Client: The target is Gem-associated protein 7 from Caenorhabditis: MSSSNEQEEQNRRAVLRARYLSFLQKAANKPATVEMCEKTKVTATIKAFQLSSDHVIVENLSTPIGVLDRAVLRSSDIVKINLENNNS

The starting nanobody is: QVQLQESGGGLVQAGGSLRLSCAASGSSISNYNVGWYRQAPGKEREFVAAIQSSGSTKYRDSVKGRFTISRDNAKNTVYLQMNSLKPEDTAVYYCAAHPTGATYFRFYWGQGTQVTVSS

The two are predicted to dock like this:
Amino acid sequence: MSSSNEQEEQNRRAVLRARYLSFLQKAANKPATVEMCEKTKVTATIKAFQLSSDHVIVENLSTPIGVLDRAVLRSSDIVKINLENNNS
Amino acid sequence: QVQLQESGGGLVQAGGSLRLSCAASGSSISNYNVGWYRQAPGKEREFVAAIQSSGSTKYRDSVKGRFTISRDNAKNTVYLQMNSLKPEDTAVYYCAAHPTGATYFRFYWGQGTQVTVSS
């Protein structure tokens, strides 16, 4: 039934959101490499996530062309987040 | 919010010079860190040079001493002077910028200008 398929899709999206939020909590205050939607890689320390806006608050955002002490990233502009290797 | 348009590309003999311009509109370039990237066919886009809003500059090692980045805030333009050009410098050159103090971070890109260095 279509309602059963819709429930399965909603459950799948909820699992993916929960995994994303769990990852952000574990990443807090850790250096990370963030790949943006323009294929631009930056490094930053993840400080907070705003659930209402899906904004990611970062510090020490470093790009090849400059550094920002603090910045706001939109989750929709983020393709990938990799934590910096501090437990290899 | 800022729009970037590159110009000054073309065909030049090895050892020659070109000056690229990156004209900005929609915002003052003084509030941005600005840089140049390049991409040759079949290769990844790579950093070339940057100038921060402070005036501080940085260069890819392979162009240091040959290329000079500068900004003219009155003309809202950033330049890349390319001297002693080599065939290896052949690429599409892109201007890129990001704000220095904005709460929302984003890279802005121009459309690119072709530089071809013939041997």

Where do they meet?

Consultant: Along several target strands and the loop carrying target P64 and I65. The binder's framework cups that loop, while its CDR3 pairs backbone to backbone with target V72. Numbering is sequential along each chain, not an antibody scheme. All structures and outcomes here are computed, not measured.

Client: In the first round, is the T103N, Y104V, F107E variant a poorer binder than the start?

Consultant: Yes, far poorer by prediction. These CDR3 positions originally pair with target V72 and contact target R74, T40, T63 and I65. The variant has no reliable pose. A charge beside nonpolar target I65 may be costly, but no swap is isolated.

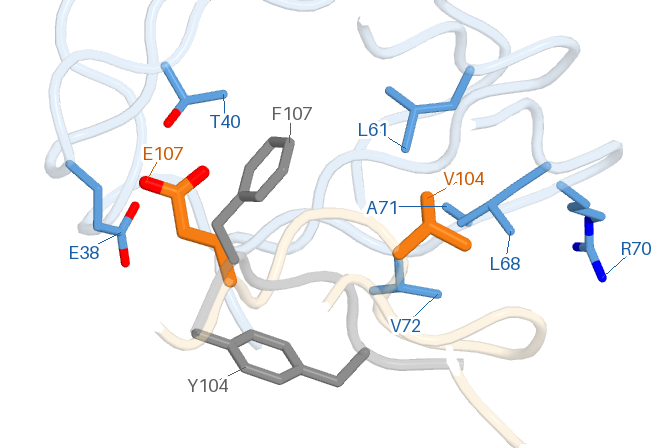
F107E and Y104V overlaid on the earlier pose near target T40, L68 and V72, with old side chains gray, new ones orange and target residues blue. The close-ups each come from a single predicted structure, whose polar contacts are dashed; the discussion ignores those that don't recur across predictions.

Client: Could K58M, Y104V and F107N give a tighter hold?

Consultant: No, the predicted hold stays similar, so the start stands. In CDR2, M58 trades a hydrogen bond to target P64's backbone for packing on target I65. Binder V104 adds contact with target V72, while N107 gives up most of the ring's packing. Gains and losses may cancel.

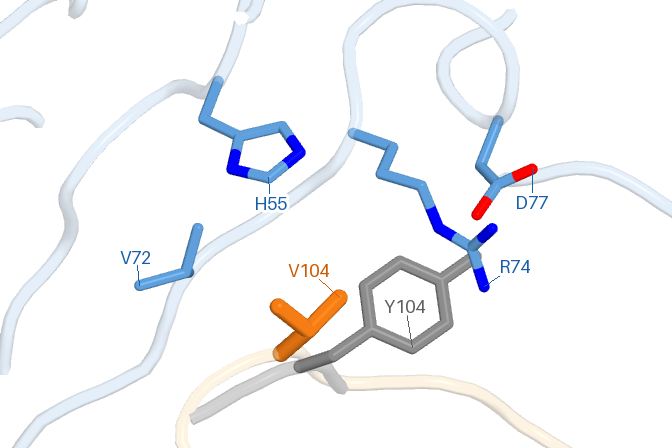
Y104V beside target H55, V72 and R74.

Client: Give me a call on Q52R with H98V: keep, cut, or indifferent?

Consultant: Keep; predicted binding improves, making this the running best. CDR2 position 52 only grazes the target either way. In CDR3, H98 hydrogen-bonds to target T63 and packs against target T63, I65 and L68, whereas V98 meets only I65. Contacts shrink, so they don't explain the gain.

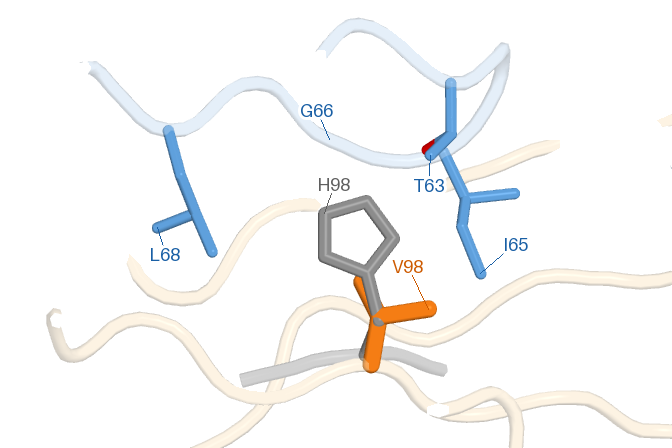
H98V near target T63, I65 and L68.

Client: S28T with R52Q: good idea or bad idea for binding?

Consultant: Neither, really. Modelled binding holds steady, and both swaps are dropped. CDR1 position 28 has no lasting contact before or after, and Q52 loses arginine's faint touch. That suggests H98V drives the previous gain.

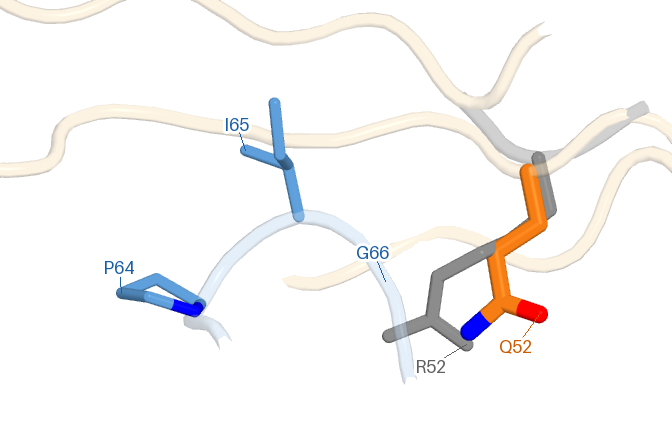
R52Q near target P64, I65 and G66.

Client: Is G101R with F107L an improvement or a regression over the running best?

Consultant: A predicted regression. CDR3 position 101 just brushes target L68 either way. Binder F107 spans target T40, V42, T63 and I65, but leucine reaches only T40. Lost packing may matter, though F107N is tolerated in round two, so the arginine could also contribute.

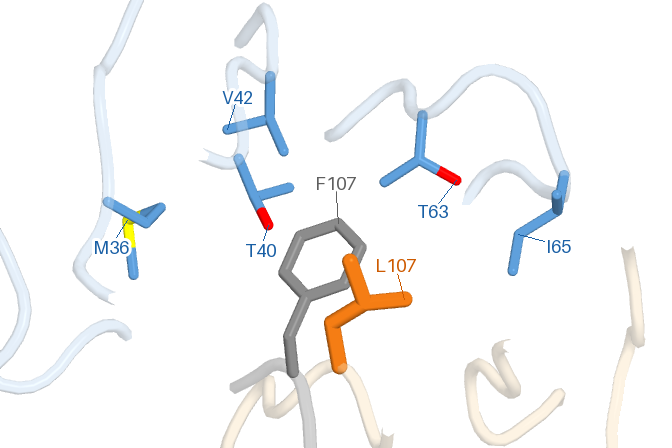
F107L against target T40, V42, T63 and I65.

Client: Do V98F and T100F make the association less stable?

Consultant: Yes, much less stable in the model. Binder V98 rests on target I65, and binder T100 skims target L68. Two rings may crowd this stretch of CDR3, but there is no dependable pose to check.

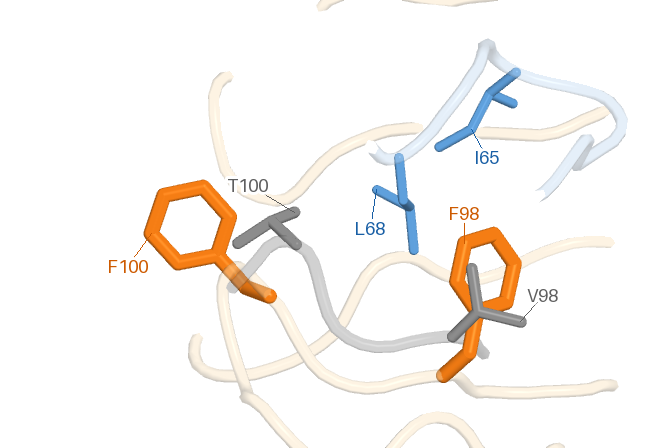
V98F and T100F near target I65 and L68.

Client: Is the N33T, G101I variant a poorer binder than the running best?

Consultant: Yes, it is predicted to be far poorer. CDR1 position 33 shifts from target G66 to I65, and binder I101 loses a glancing contact with target L68. Such small changes don't explain the drop; CDR3 may need glycine's flexibility.

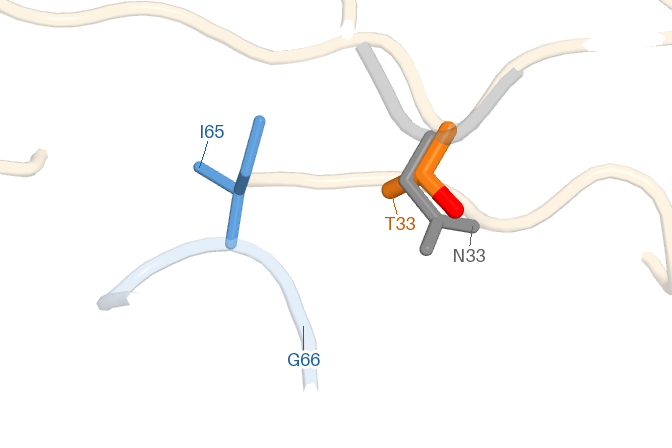
N33T beside target I65 and G66.

Client: Could Y104F and F107Y tighten the hold?

Consultant: No, the computed hold stays similar, and the running best stands. Binder F104 keeps target H55 and V72 and adds R74. Binder Y107 keeps target T40 and I65 but loses V42 and T63. Both remain aromatic, which may preserve enough packing.

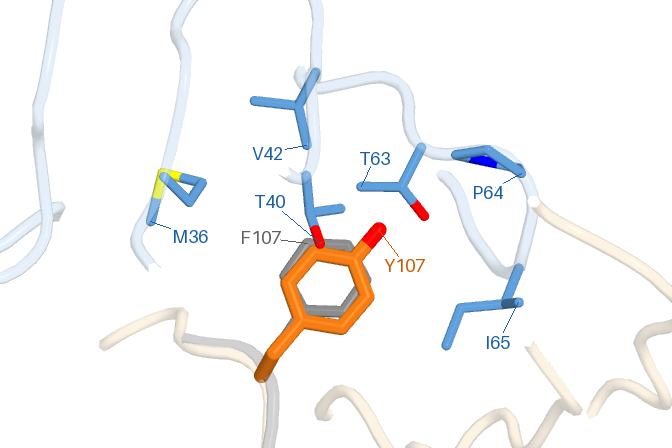
F107Y against target T40, V42, T63 and I65.

Client: Your call on T103W with F105Y: keep, cut, or indifferent?

Consultant: Cut; predicted binding worsens sharply, with no trustworthy pose. Both original residues make backbone hydrogen bonds with target V72, and binder F105 sits among target M36, L61, T63, L68 and L73. That largely greasy pocket may reject a hydroxyl, or tryptophan may disturb the pairing.

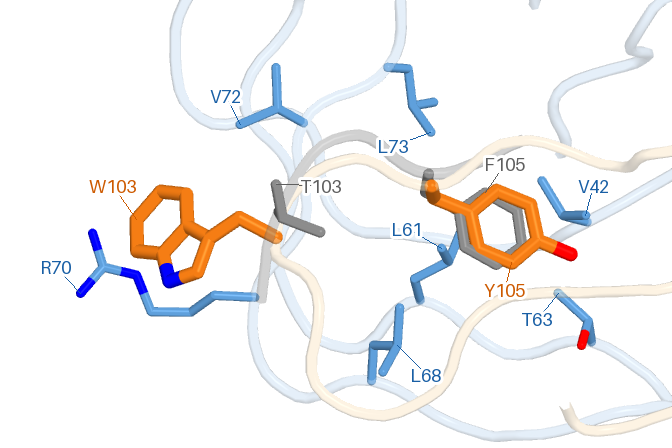
F105Y and T103W around target L61, L68, V72 and L73.

Client: K58R, T103P and Y104F: good idea or bad idea?

Consultant: Good idea; predicted affinity rises, and all three join the running best. Binder R58 hydrogen-bonds to the backbone of target P64, which lysine hardly reaches in the preceding design. Binder P103 retains the bond to target V72, and F104 still lies on target H55 and V72. Arginine's reach or proline's rigidity could help, but the credit can't be divided.

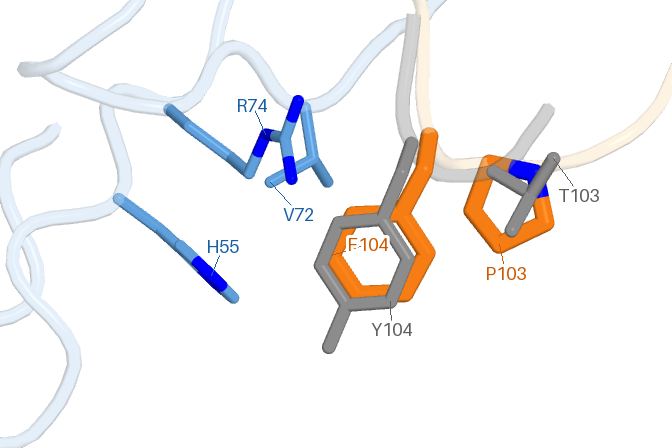
Y104F and T103P beside target H55, V72 and R74.

Client: For binding, is V98M with P99Y an improvement or a regression?

Consultant: A computed improvement, and both carry forward. Where valine meets only target I65, binder M98 stretches across target T63, I65, G66, V67 and L68. Binder N33 also gains a hydrogen bond to target I65's backbone. Position 99 stays peripheral, so flexible, nonpolar methionine is the likelier contributor, though it isn't tested alone.

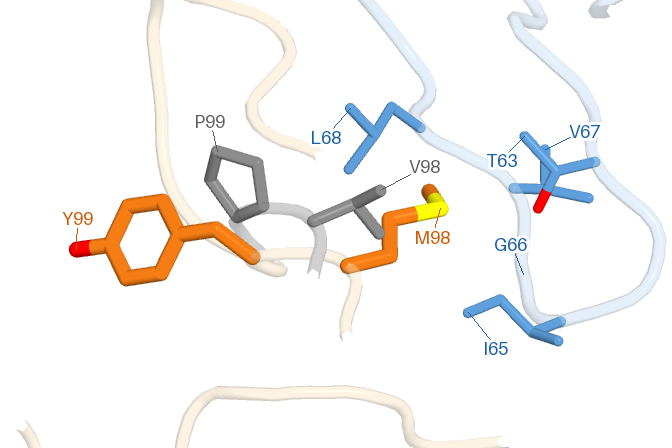
V98M and P99Y along target T63, I65, G66, V67 and L68.

Client: Do A97M and F107S make the association less stable?

Consultant: Yes, it is expected to be far less stable, and no clear pose emerges. In CDR3, A97 scarcely meets target I65, while F107 covers target T40, T63 and I65. Methionine may not fit, and serine offers little packing surface.

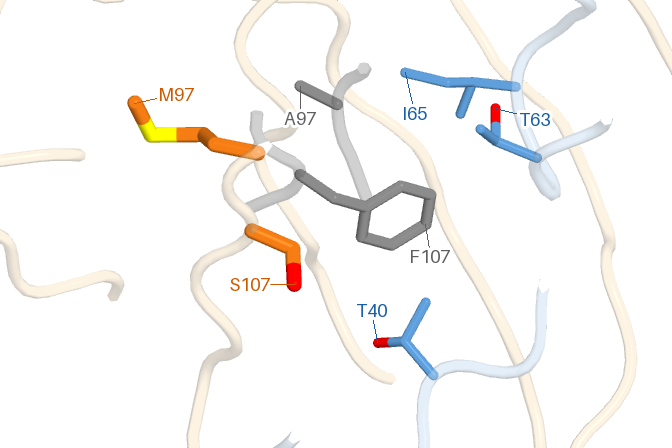
F107S and A97M near target T40, T63 and I65.

Client: Is the N33Y, A97F variant a poorer binder than the running best?

Consultant: Yes, much poorer in the prediction, with its placement uncertain. The swaps replace binder N33, which bonds to target I65's backbone, and little A97 beside the same target residue. Two rings plausibly leave that loop too little room.

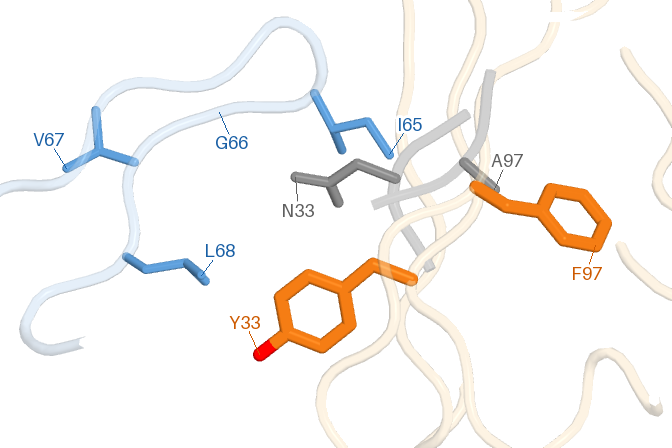
N33Y and A97F near target I65, G66, V67 and L68.

Client: Could M98H with P103T give a tighter hold?

Consultant: No, a far looser predicted hold. Binder H98 keeps most of methionine's contacts and hydrogen-bonds to target T63, while binder T103 still pairs with target V72. Binder N33 loses its hydrogen bond, but the contacts hardly explain so large a fall. Burying a polar ring or losing proline's stiffness might.

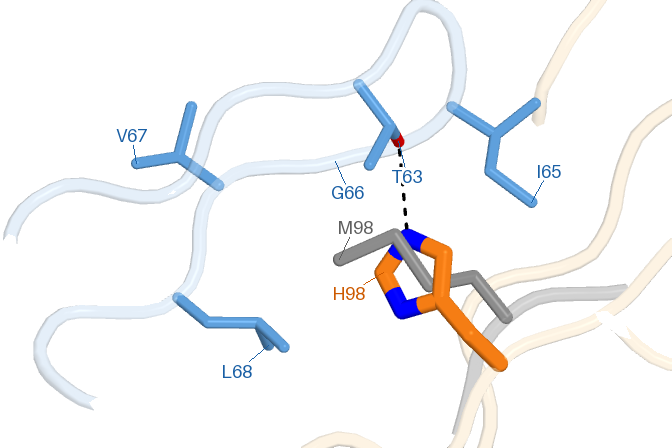
M98H along target T63, I65, G66, V67 and L68.

Client: G101W with F105M: keep, cut, or indifferent?

Consultant: Cut; modelled binding worsens greatly. Binder M105 keeps the backbone pairing and gains target L68, but loses target T40, V42 and T63. Binder W101 finds no steady partner, where glycine grazes target L68. Poorer pocket filling or a strained loop could be responsible.

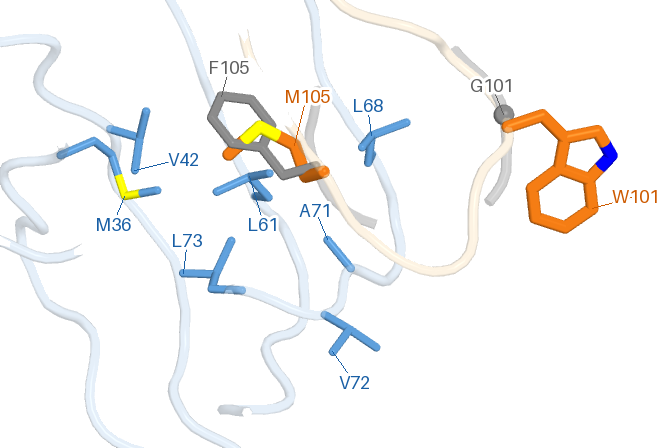
F105M and G101W around target V42, L61, L68 and L73.

Client: A50I with F105Y: good idea or bad idea?

Consultant: Bad idea; predicted binding drops steeply, leaving no convincing pose. In CDR2, A50 already touches target I65, so isoleucine may crowd it. Tyrosine again brings a hydroxyl to the position facing target L61 and L73, though again with a companion swap.

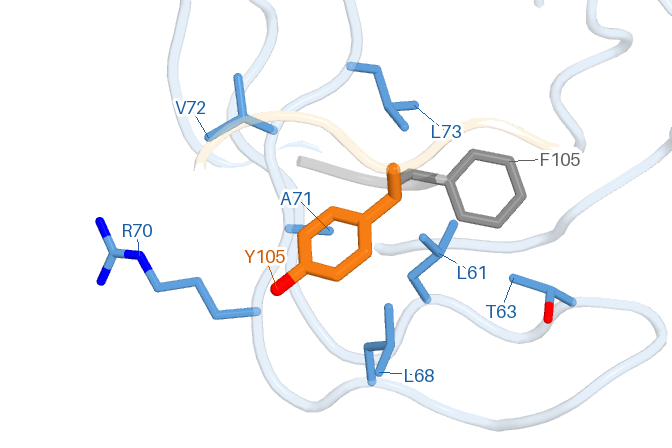
F105Y near target L61, T63, V72 and L73.

Client: Which design comes out best overall?

Consultant: The one carrying Q52R, K58R, H98M, P99Y, T103P and Y104F, predicted to bind far better than the start: QVQLQESGGGLVQAGGSLRLSCAASGSSISNYNVGWYRQAPGKEREFVAAIRSSGSTRYRDSVKGRFTISRDNAKNTVYLQMNSLKPEDTAVYYCAAMYTGAPFFRFYWGQGTQVTVSS

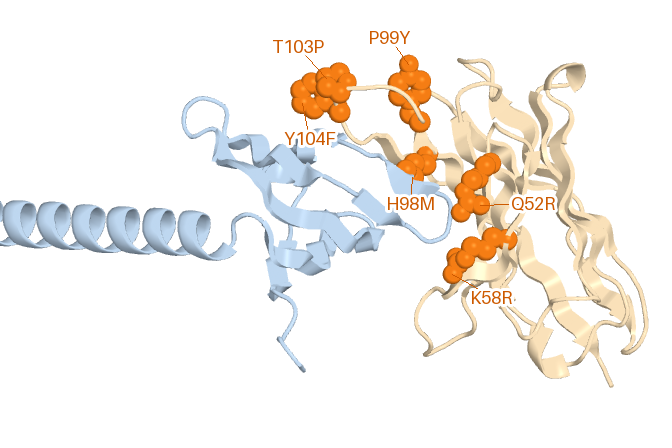
The final complex, with the target pale blue, the binder pale orange and side chains that differ from the start as orange spheres.

Client: So what does this target want from a binder?

Consultant: The predictions favor a snug, mostly nonpolar cradle for target P64 and I65, built from binder Y37, F47, A50, M98 and F107, with N33 and R58 hydrogen-bonding to that loop's backbone. They also favor backbone pairing with target V72 through binder P103 and F105, whose ring fills the pocket by target V42, L61 and L73. At the rim, binder E44 forms a salt bridge with target K41, and binder W109 hydrogen-bonds to target E38 and T40; neither is varied.

Binder position 104 seems to accept aromatic or branched nonpolar residues, and 107 tolerates some change, though phenylalanine is the safest choice. Since swaps come in groups, the cautions are inferences: avoid bulk at binder 33, 50 and 97, rings at 98, and replacing G101 or F105.